A tyrosine on one helix of the target, a PadR family transcriptional regulator from Enterobacterales, lies at the heart of the site where an 81-residue helical minibinder is modelled. All complexes described here are computed, and the binding outcomes are predicted from them, not measured.

Target sequence: MRSSADDNLKSHIEMVILAALERGPSHGYALIELIHQLTDGVLSFQEGTVYPLLHRMEQRGLIQAEWEIAPSKRKRRVYNLTREGQQELVKKREAWDSYSVAVSSLLQRS

Starting binder: HMSEKERRLREAARRIVAQARALLRELRAEGGASEGETRDEVFVFALEELSQAAKEIGASEAEIERVRRDLFEAIEALFNE

Predicted starting complex, target first:
């Protein structure tokens, strides 16, 4: 598999992260749990997968992050969806809809 | 034949792992936080430090991606010790 296959996987995970943040601000661990719950356990991401993507998405302006003091008095990073992130989610959702229809059609012909 | 920038970034990553191990020990000794909160703090620490080092070194995206992958594997391993 080539790097383009890895890029498609990262793009799909990014779409899922954006969709979850559309529901409200979240820190990284809570986001992983929320995605797991909302997908009935189908999507279980590791911190090693999610945190680098969050960092990259922040660099691209799709999300923004602020430091917050948790009840434990520890600092944690809270992520919010930006306007640009909302626009990116629309594009990714459209691409996903087209992709999933195409694949589903192929699978039903056989 | 690793580039000089990648070599420097890997040296920084080794220091980051050592610092993350110390941070993990401190957080566990303090108590009061969930395992998820502890993991969040350690992974965010590692990510921020690598990003800072990569900027200072001027490492390429390819060099950063290779080092980041190995760094995060090492960080995950700390939680299994």
């Amino acid at each position: 598999m080539r790097s383009s296959a890895d890029d498609n996987l990262k793009s799909h995970i990014e779409m899922v992260i954006l969709a979850a943040l559309e529901r409200g601000p979240s820190h990284g661990y809570a986001l992983i749990e929320l995605i797991h719950q909302l997908t009935d356990g189908v999507l279980s991401f590791q911190e090693g997968t999610v945190y680098p993507l969050l960092h990259r998405m922040e660099q691209r302006g799709l999300i923004q992050a602020e430091w917050e003091i948790a009840p434990s008095k520890r600092k944690r990073r809270v992520y919010n969806l930006t306007r640009e992130g909302q626009q990116e989610l629309v594009k990714k959702r459209e691409a996903w809809d087209s992709y999933s229809v195409a694949v589903s059609s192929l699978l039903q012909r056989s | 034949h690793m580039s000089e920038k990648e070599r420097r970034l890997r040296e920084a990553a080794r220091r980051i792992v050592a610092q993350a191990r110390a941070l993990l020990r401190e957080l566990r000794a303090e108590g009061g936080a969930s395992e998820g909160e502890t993991r969040d703090e350690v992974f965010v620490f590692a990510l921020e430090e690598l990003s800072q080092a990569a900027k200072e070194i001027g490492a390429s995206e390819a060099e950063i991606e290779r080092v980041r992958r190995d760094l995060f594997e090492a960080i995950e391993a700390l939680f299994n010790e």

In the starting model, binder helix 2 surrounds that tyrosine, Tyr51, with Asp40, Phe43, Val44 and Leu47. Helix 1 meets target Arg74, and helix 3 lies over target Gly48 and Pro52. Each round mutates the best design so far and is compared with it.

Round 1 makes L47V+A59P, and computed binding goes up sharply. The shorter Val47 stays against target Tyr51 and His55 and also meets Pro52, which suggests a closer fit, although binder Glu48 loses its salt bridge to target Arg77. Binder loop position 59 has no stable target contact before or after. Their contributions cannot be separated, and both mutations are carried forward.

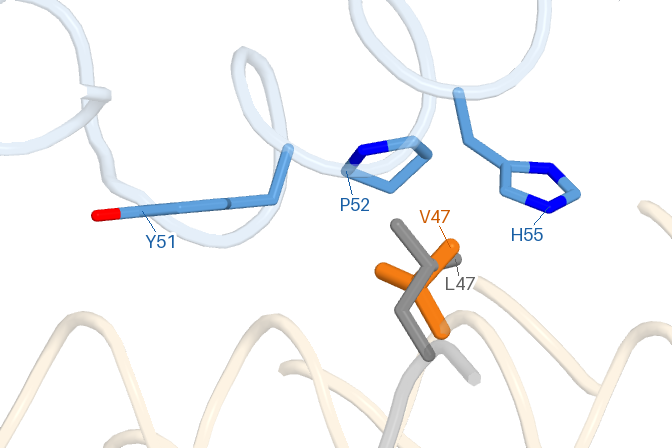
L47V beside target Tyr51, Pro52 and His55, with the old side chain in gray, the new one in orange and target residues in blue. In every panel, a dashed line is a polar contact in that particular model; some don't hold up in repeat predictions, and the text doesn't count them.

Round 2, D40W+R68Q, is strongly disfavored by the calculation. Binder Asp40 hydrogen-bonds to target Tyr51 and the backbone of Gly28 and Arg77. Tryptophan touches a broader target surface, including Tyr29, Ile32 and Leu54, but makes none of these bonds. On helix 3, Gln68 only grazes target Pro52, where arginine rested. The lost hydrogen bonds are a plausible cause, though this round isolates neither mutation. Neither is kept.

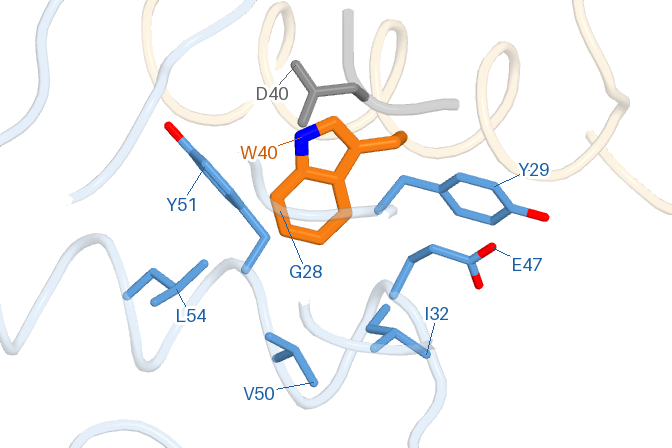
D40W among target Gly28, Tyr29, Ile32, Glu47, Val50, Tyr51 and Leu54.

In round 3, V44A leaves computed binding about the same. Alanine still touches target Trp67 and Arg77 but no longer reaches Tyr51. Small changes nearby, such as binder Phe43 meeting target Gly48, may compensate. Valine stays.

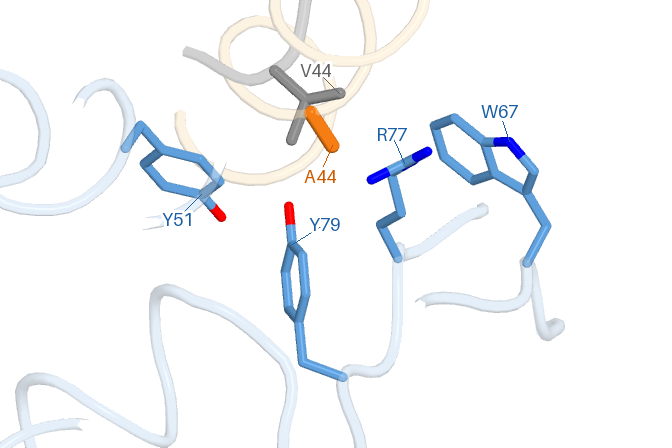
V44A with target Tyr51, Trp67, Arg77 and Tyr79.

Round 4 places E41Y+E48Y in helix 2, and computed binding goes down steeply. Binder Glu41 forms a salt bridge with target Arg74, while Glu48 sits at the edge of target Trp67 and Arg77. Replacing acids with bulky neutral rings may suit this basic patch poorly, but the variant cannot be placed reliably, so its contacts are unknown. It is set aside.

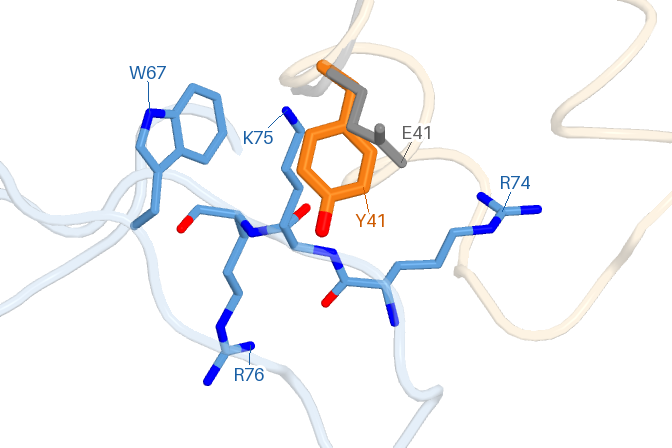
E41Y, with the variant laid onto the earlier design's pose, near target Trp67, Arg74, Lys75 and Arg76.

Round 5 tests D40W alone, and the calculation strongly disfavors it. The indole again trades the aspartate's hydrogen bonds for wider contact. The binder also shifts, losing backbone hydrogen bonds from its Leu27 and Gly31 to target Arg74. This mutation is thus enough for a large predicted loss without R68Q, and Asp40 stays.

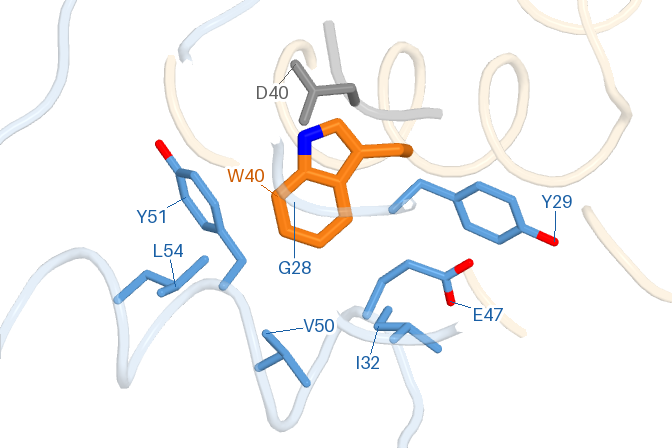
D40W on its own, with target residues including Gly28, Tyr29, Glu47 and Tyr51.

With E30R in round 6, computed binding is essentially unchanged. A salt bridge from helix 1 to target Arg74 gives way to neighbouring positive charges, while binder Glu48 regains its bridge to target Arg77. Either the effects offset each other or the original pair contributes little. Glu30 is retained.

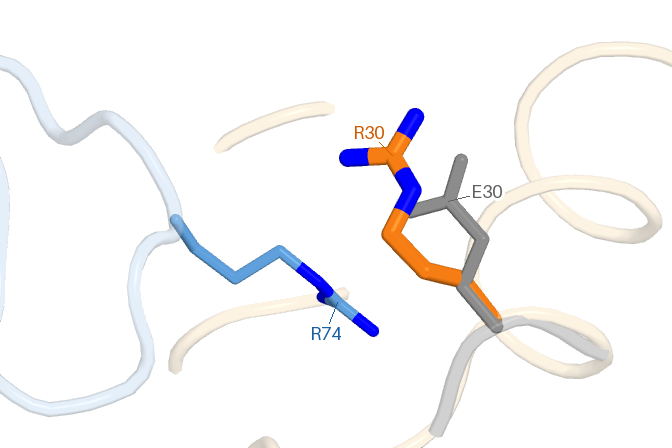
E30R next to target Arg74.

Round 7 introduces L27I+E37D, and computed binding goes up. On helix 2, Glu37 hydrogen-bonds to target Ser72, whereas the shorter Asp37 forms a salt bridge with target Arg76. On helix 1, Ile27 still leans on target Arg74, though the backbone hydrogen bonds from binder positions 27 and 31 to that arginine disappear. The new charge pair may outweigh these losses, but neither mutation is tested alone. Both are carried forward.

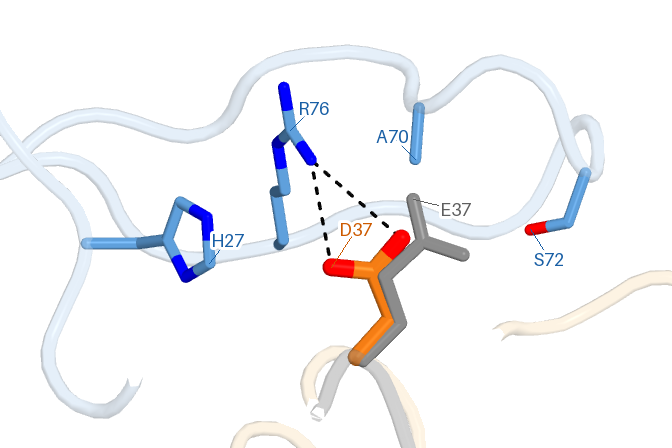
E37D with target His27, Ala70, Ser72 and Arg76.

Round 8, V44D+F72N, sends computed binding far down. Asp44 touches target Tyr51 and Arg77 as valine does, but puts a charge where a nonpolar group sat. On helix 3, Asn72 gains a hydrogen bond to the backbone of target Gly48 and loses the phenylalanine's contact with Pro52. Stripping water from these polar groups may cost more than they return. The pair is dropped.

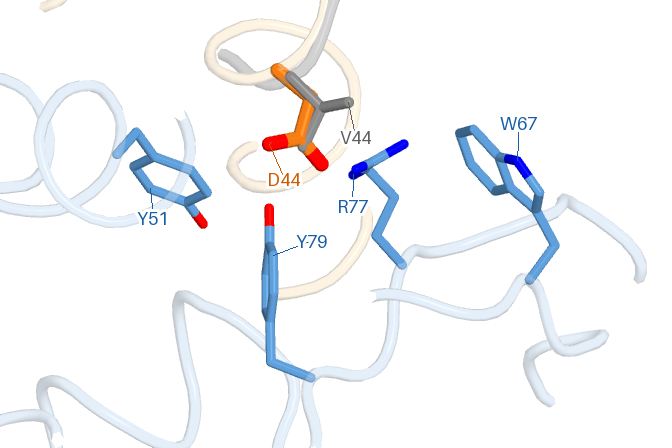
V44D beside target Tyr51, Trp67, Arg77 and Tyr79.

In round 9, F72M is favored by the calculation. Methionine covers the same target residues as phenylalanine, Gly48 and Pro52, so the contacts alone do not explain the gain. A flexible nonpolar chain may follow this surface better than a rigid ring. Met72 joins the best design so far.

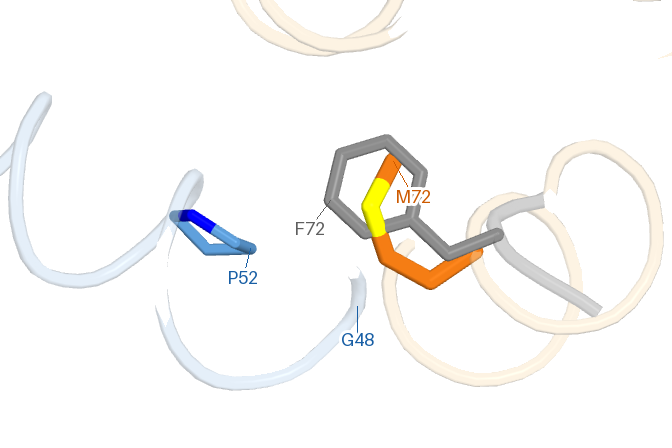
F72M over target Gly48 and Pro52.

Round 10 makes D40T, and computed binding goes down by a wide margin. In the best design so far, Asp40 hydrogen-bonds to target His27, Tyr51 and the backbone of Gly28 and Tyr29. Threonine holds only Tyr51, the binder shifts, and its Glu76 loses a hydrogen bond to the backbone of target Gly48. A hydroxyl apparently cannot replace the carboxylate, so aspartate remains.

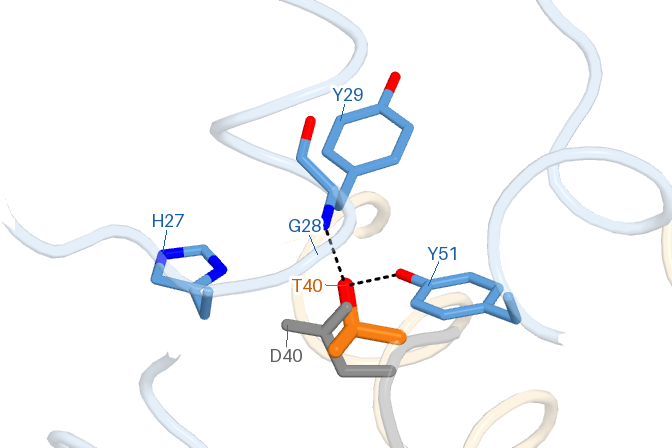
D40T with target His27, Gly28, Tyr29 and Tyr51.

D40L+E65Y, in round 11, is heavily disfavored by the calculation. The hydrogen bonds of Asp40 vanish, as does the salt bridge from Glu65 on helix 3 to target Lys10. The binder adopts a different placement, in which neither new side chain steadily engages the target. This fits the other replacements of Asp40, although E65Y may contribute. Both are discarded.

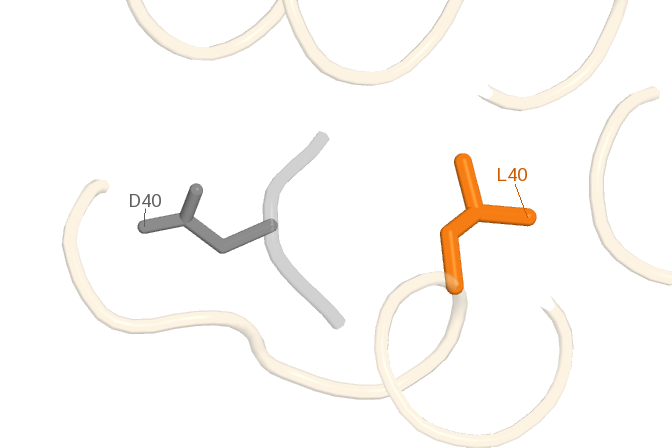
D40L, with the old binder laid onto the new pose and no target residue close enough to draw.

Round 12 tries F43L, and computed binding holds roughly level. Leucine lies against target Glu47 and Tyr51 just as phenylalanine does, suggesting that an aromatic ring is not required. Binder Asp40 loses touch with target His27 at no evident cost. Phe43 stays.

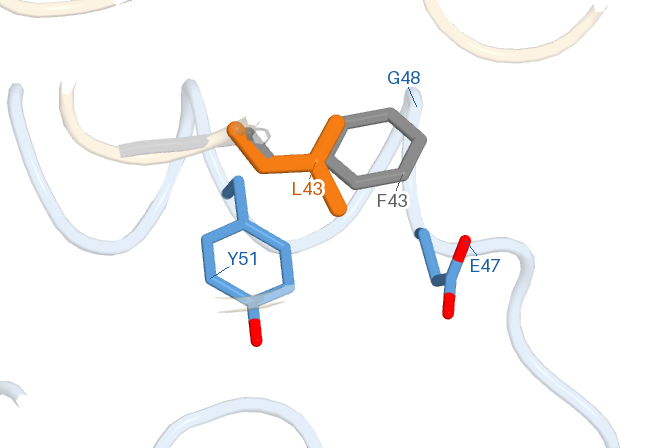
F43L near target Glu47, Gly48 and Tyr51.

In round 13, V44I makes no clear difference to computed binding. Isoleucine keeps the contacts with target Tyr51 and Arg77 but not Trp67. Together with the alanine result, this suggests some freedom in the size of a nonpolar residue here. Valine is kept.

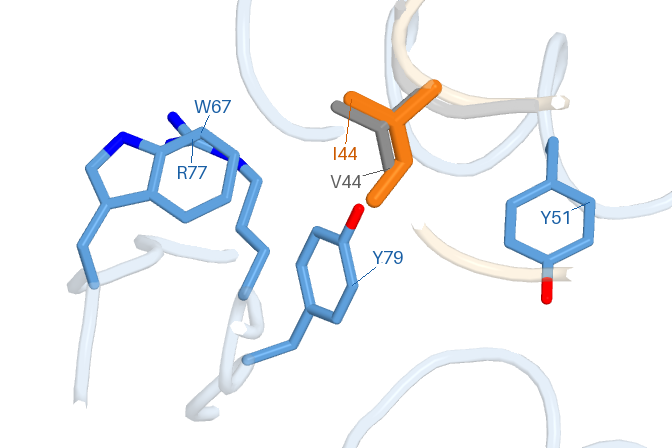
V44I among target Tyr51, Trp67, Arg77 and Tyr79.

Round 14 puts R68Q+E76P into helix 3, and the calculation is about neutral. Gln68 still touches target Pro52 and removes a positive charge near target Lys10. Against that, Pro76 gives up the hydrogen bond to the backbone of target Gly48, and binder Glu65 loses its bridge to Lys10. These effects may cancel or may each be small. Neither mutation is adopted.

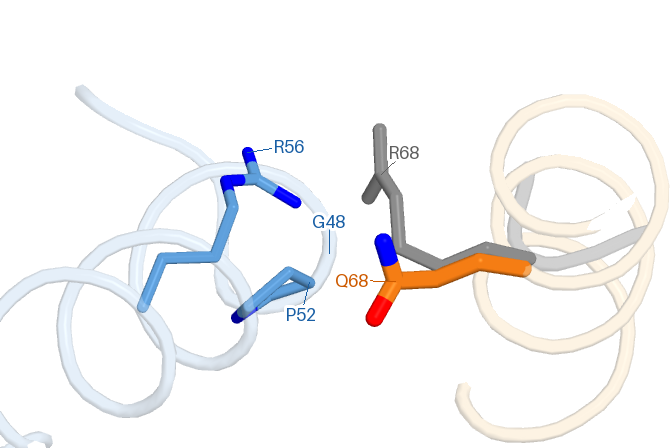
R68Q with target Gly48, Pro52 and Arg56.

With I27Y+D37Q in round 15, computed binding goes down. Tyr27 rests on target Arg74 as isoleucine does, while neutral Gln37 exchanges the salt bridge with target Arg76 for contact with Tyr29. The missing charge pair is a likely reason, though the bulkier residue at binder position 27 could also matter. Ile27 and Asp37 remain.

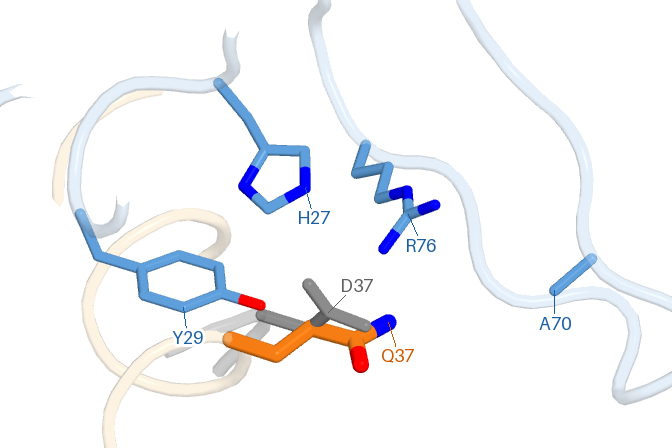
D37Q beside target His27, Tyr29, Ala70 and Arg76.

Round 16 combines D37E+R68Q, and computed binding is about the same. Glu37 leaves target Arg76 to touch Ala70 and hydrogen-bond to Ser72, while Gln68 maintains contact with target Pro52. The Arg76 bridge therefore seems dispensable in this variant, which keeps an acid at binder position 37, although R68Q could mask a loss. The pair is not adopted.

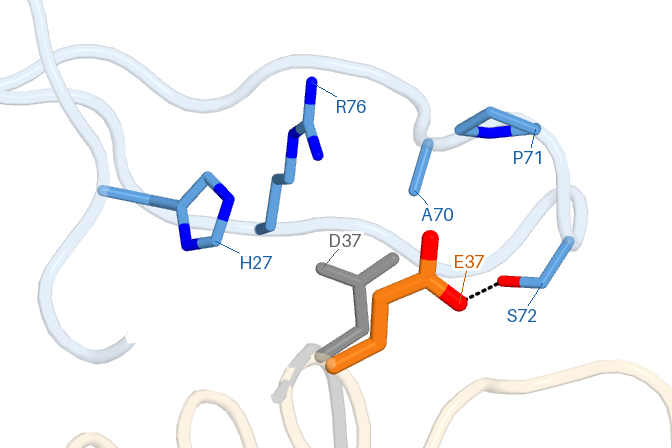
D37E with target His27, Ala70, Pro71, Ser72 and Arg76.

The best design overall is that of round 9. It carries L27I+E37D+L47V+A59P+F72M, and its computed binding is far above that of the start, with a confidently modelled interface.

Final binder: HMSEKERRLREAARRIVAQARALLREIRAEGGASEGDTRDEVFVFAVEELSQAAKEIGPSEAEIERVRRDLMEAIEALFNE

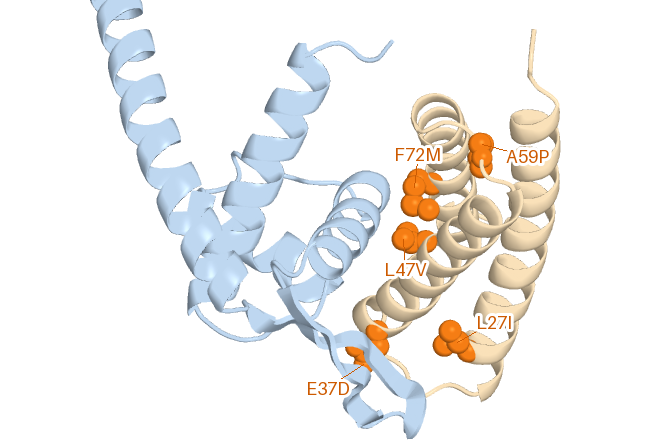
The whole final complex, with the target in pale blue, the binder in pale orange and side chains that differ from the start as orange spheres.

Above all, the predictions favor aspartate at binder position 40, where it hydrogen-bonds to target Tyr51 and the backbone around Gly28 and Tyr29. Around it they favor nonpolar side chains covering target Tyr51 and Pro52: phenylalanine or leucine at binder position 43, alanine, valine or isoleucine at 44, and methionine at 72. Valine at 47 is favored too, though tested only together with Pro59.

Toward target Arg74 and Arg76, the favored designs present an acid at binder position 37, Glu41 and Ile27, all on the evidence of paired mutations. Binder positions 30, 68 and 76 appear more tolerant. The predictions argue against replacing Asp40, even with a residue that touches more of the target, and against tyrosines at both 41 and 48 or polar residues at both 44 and 72.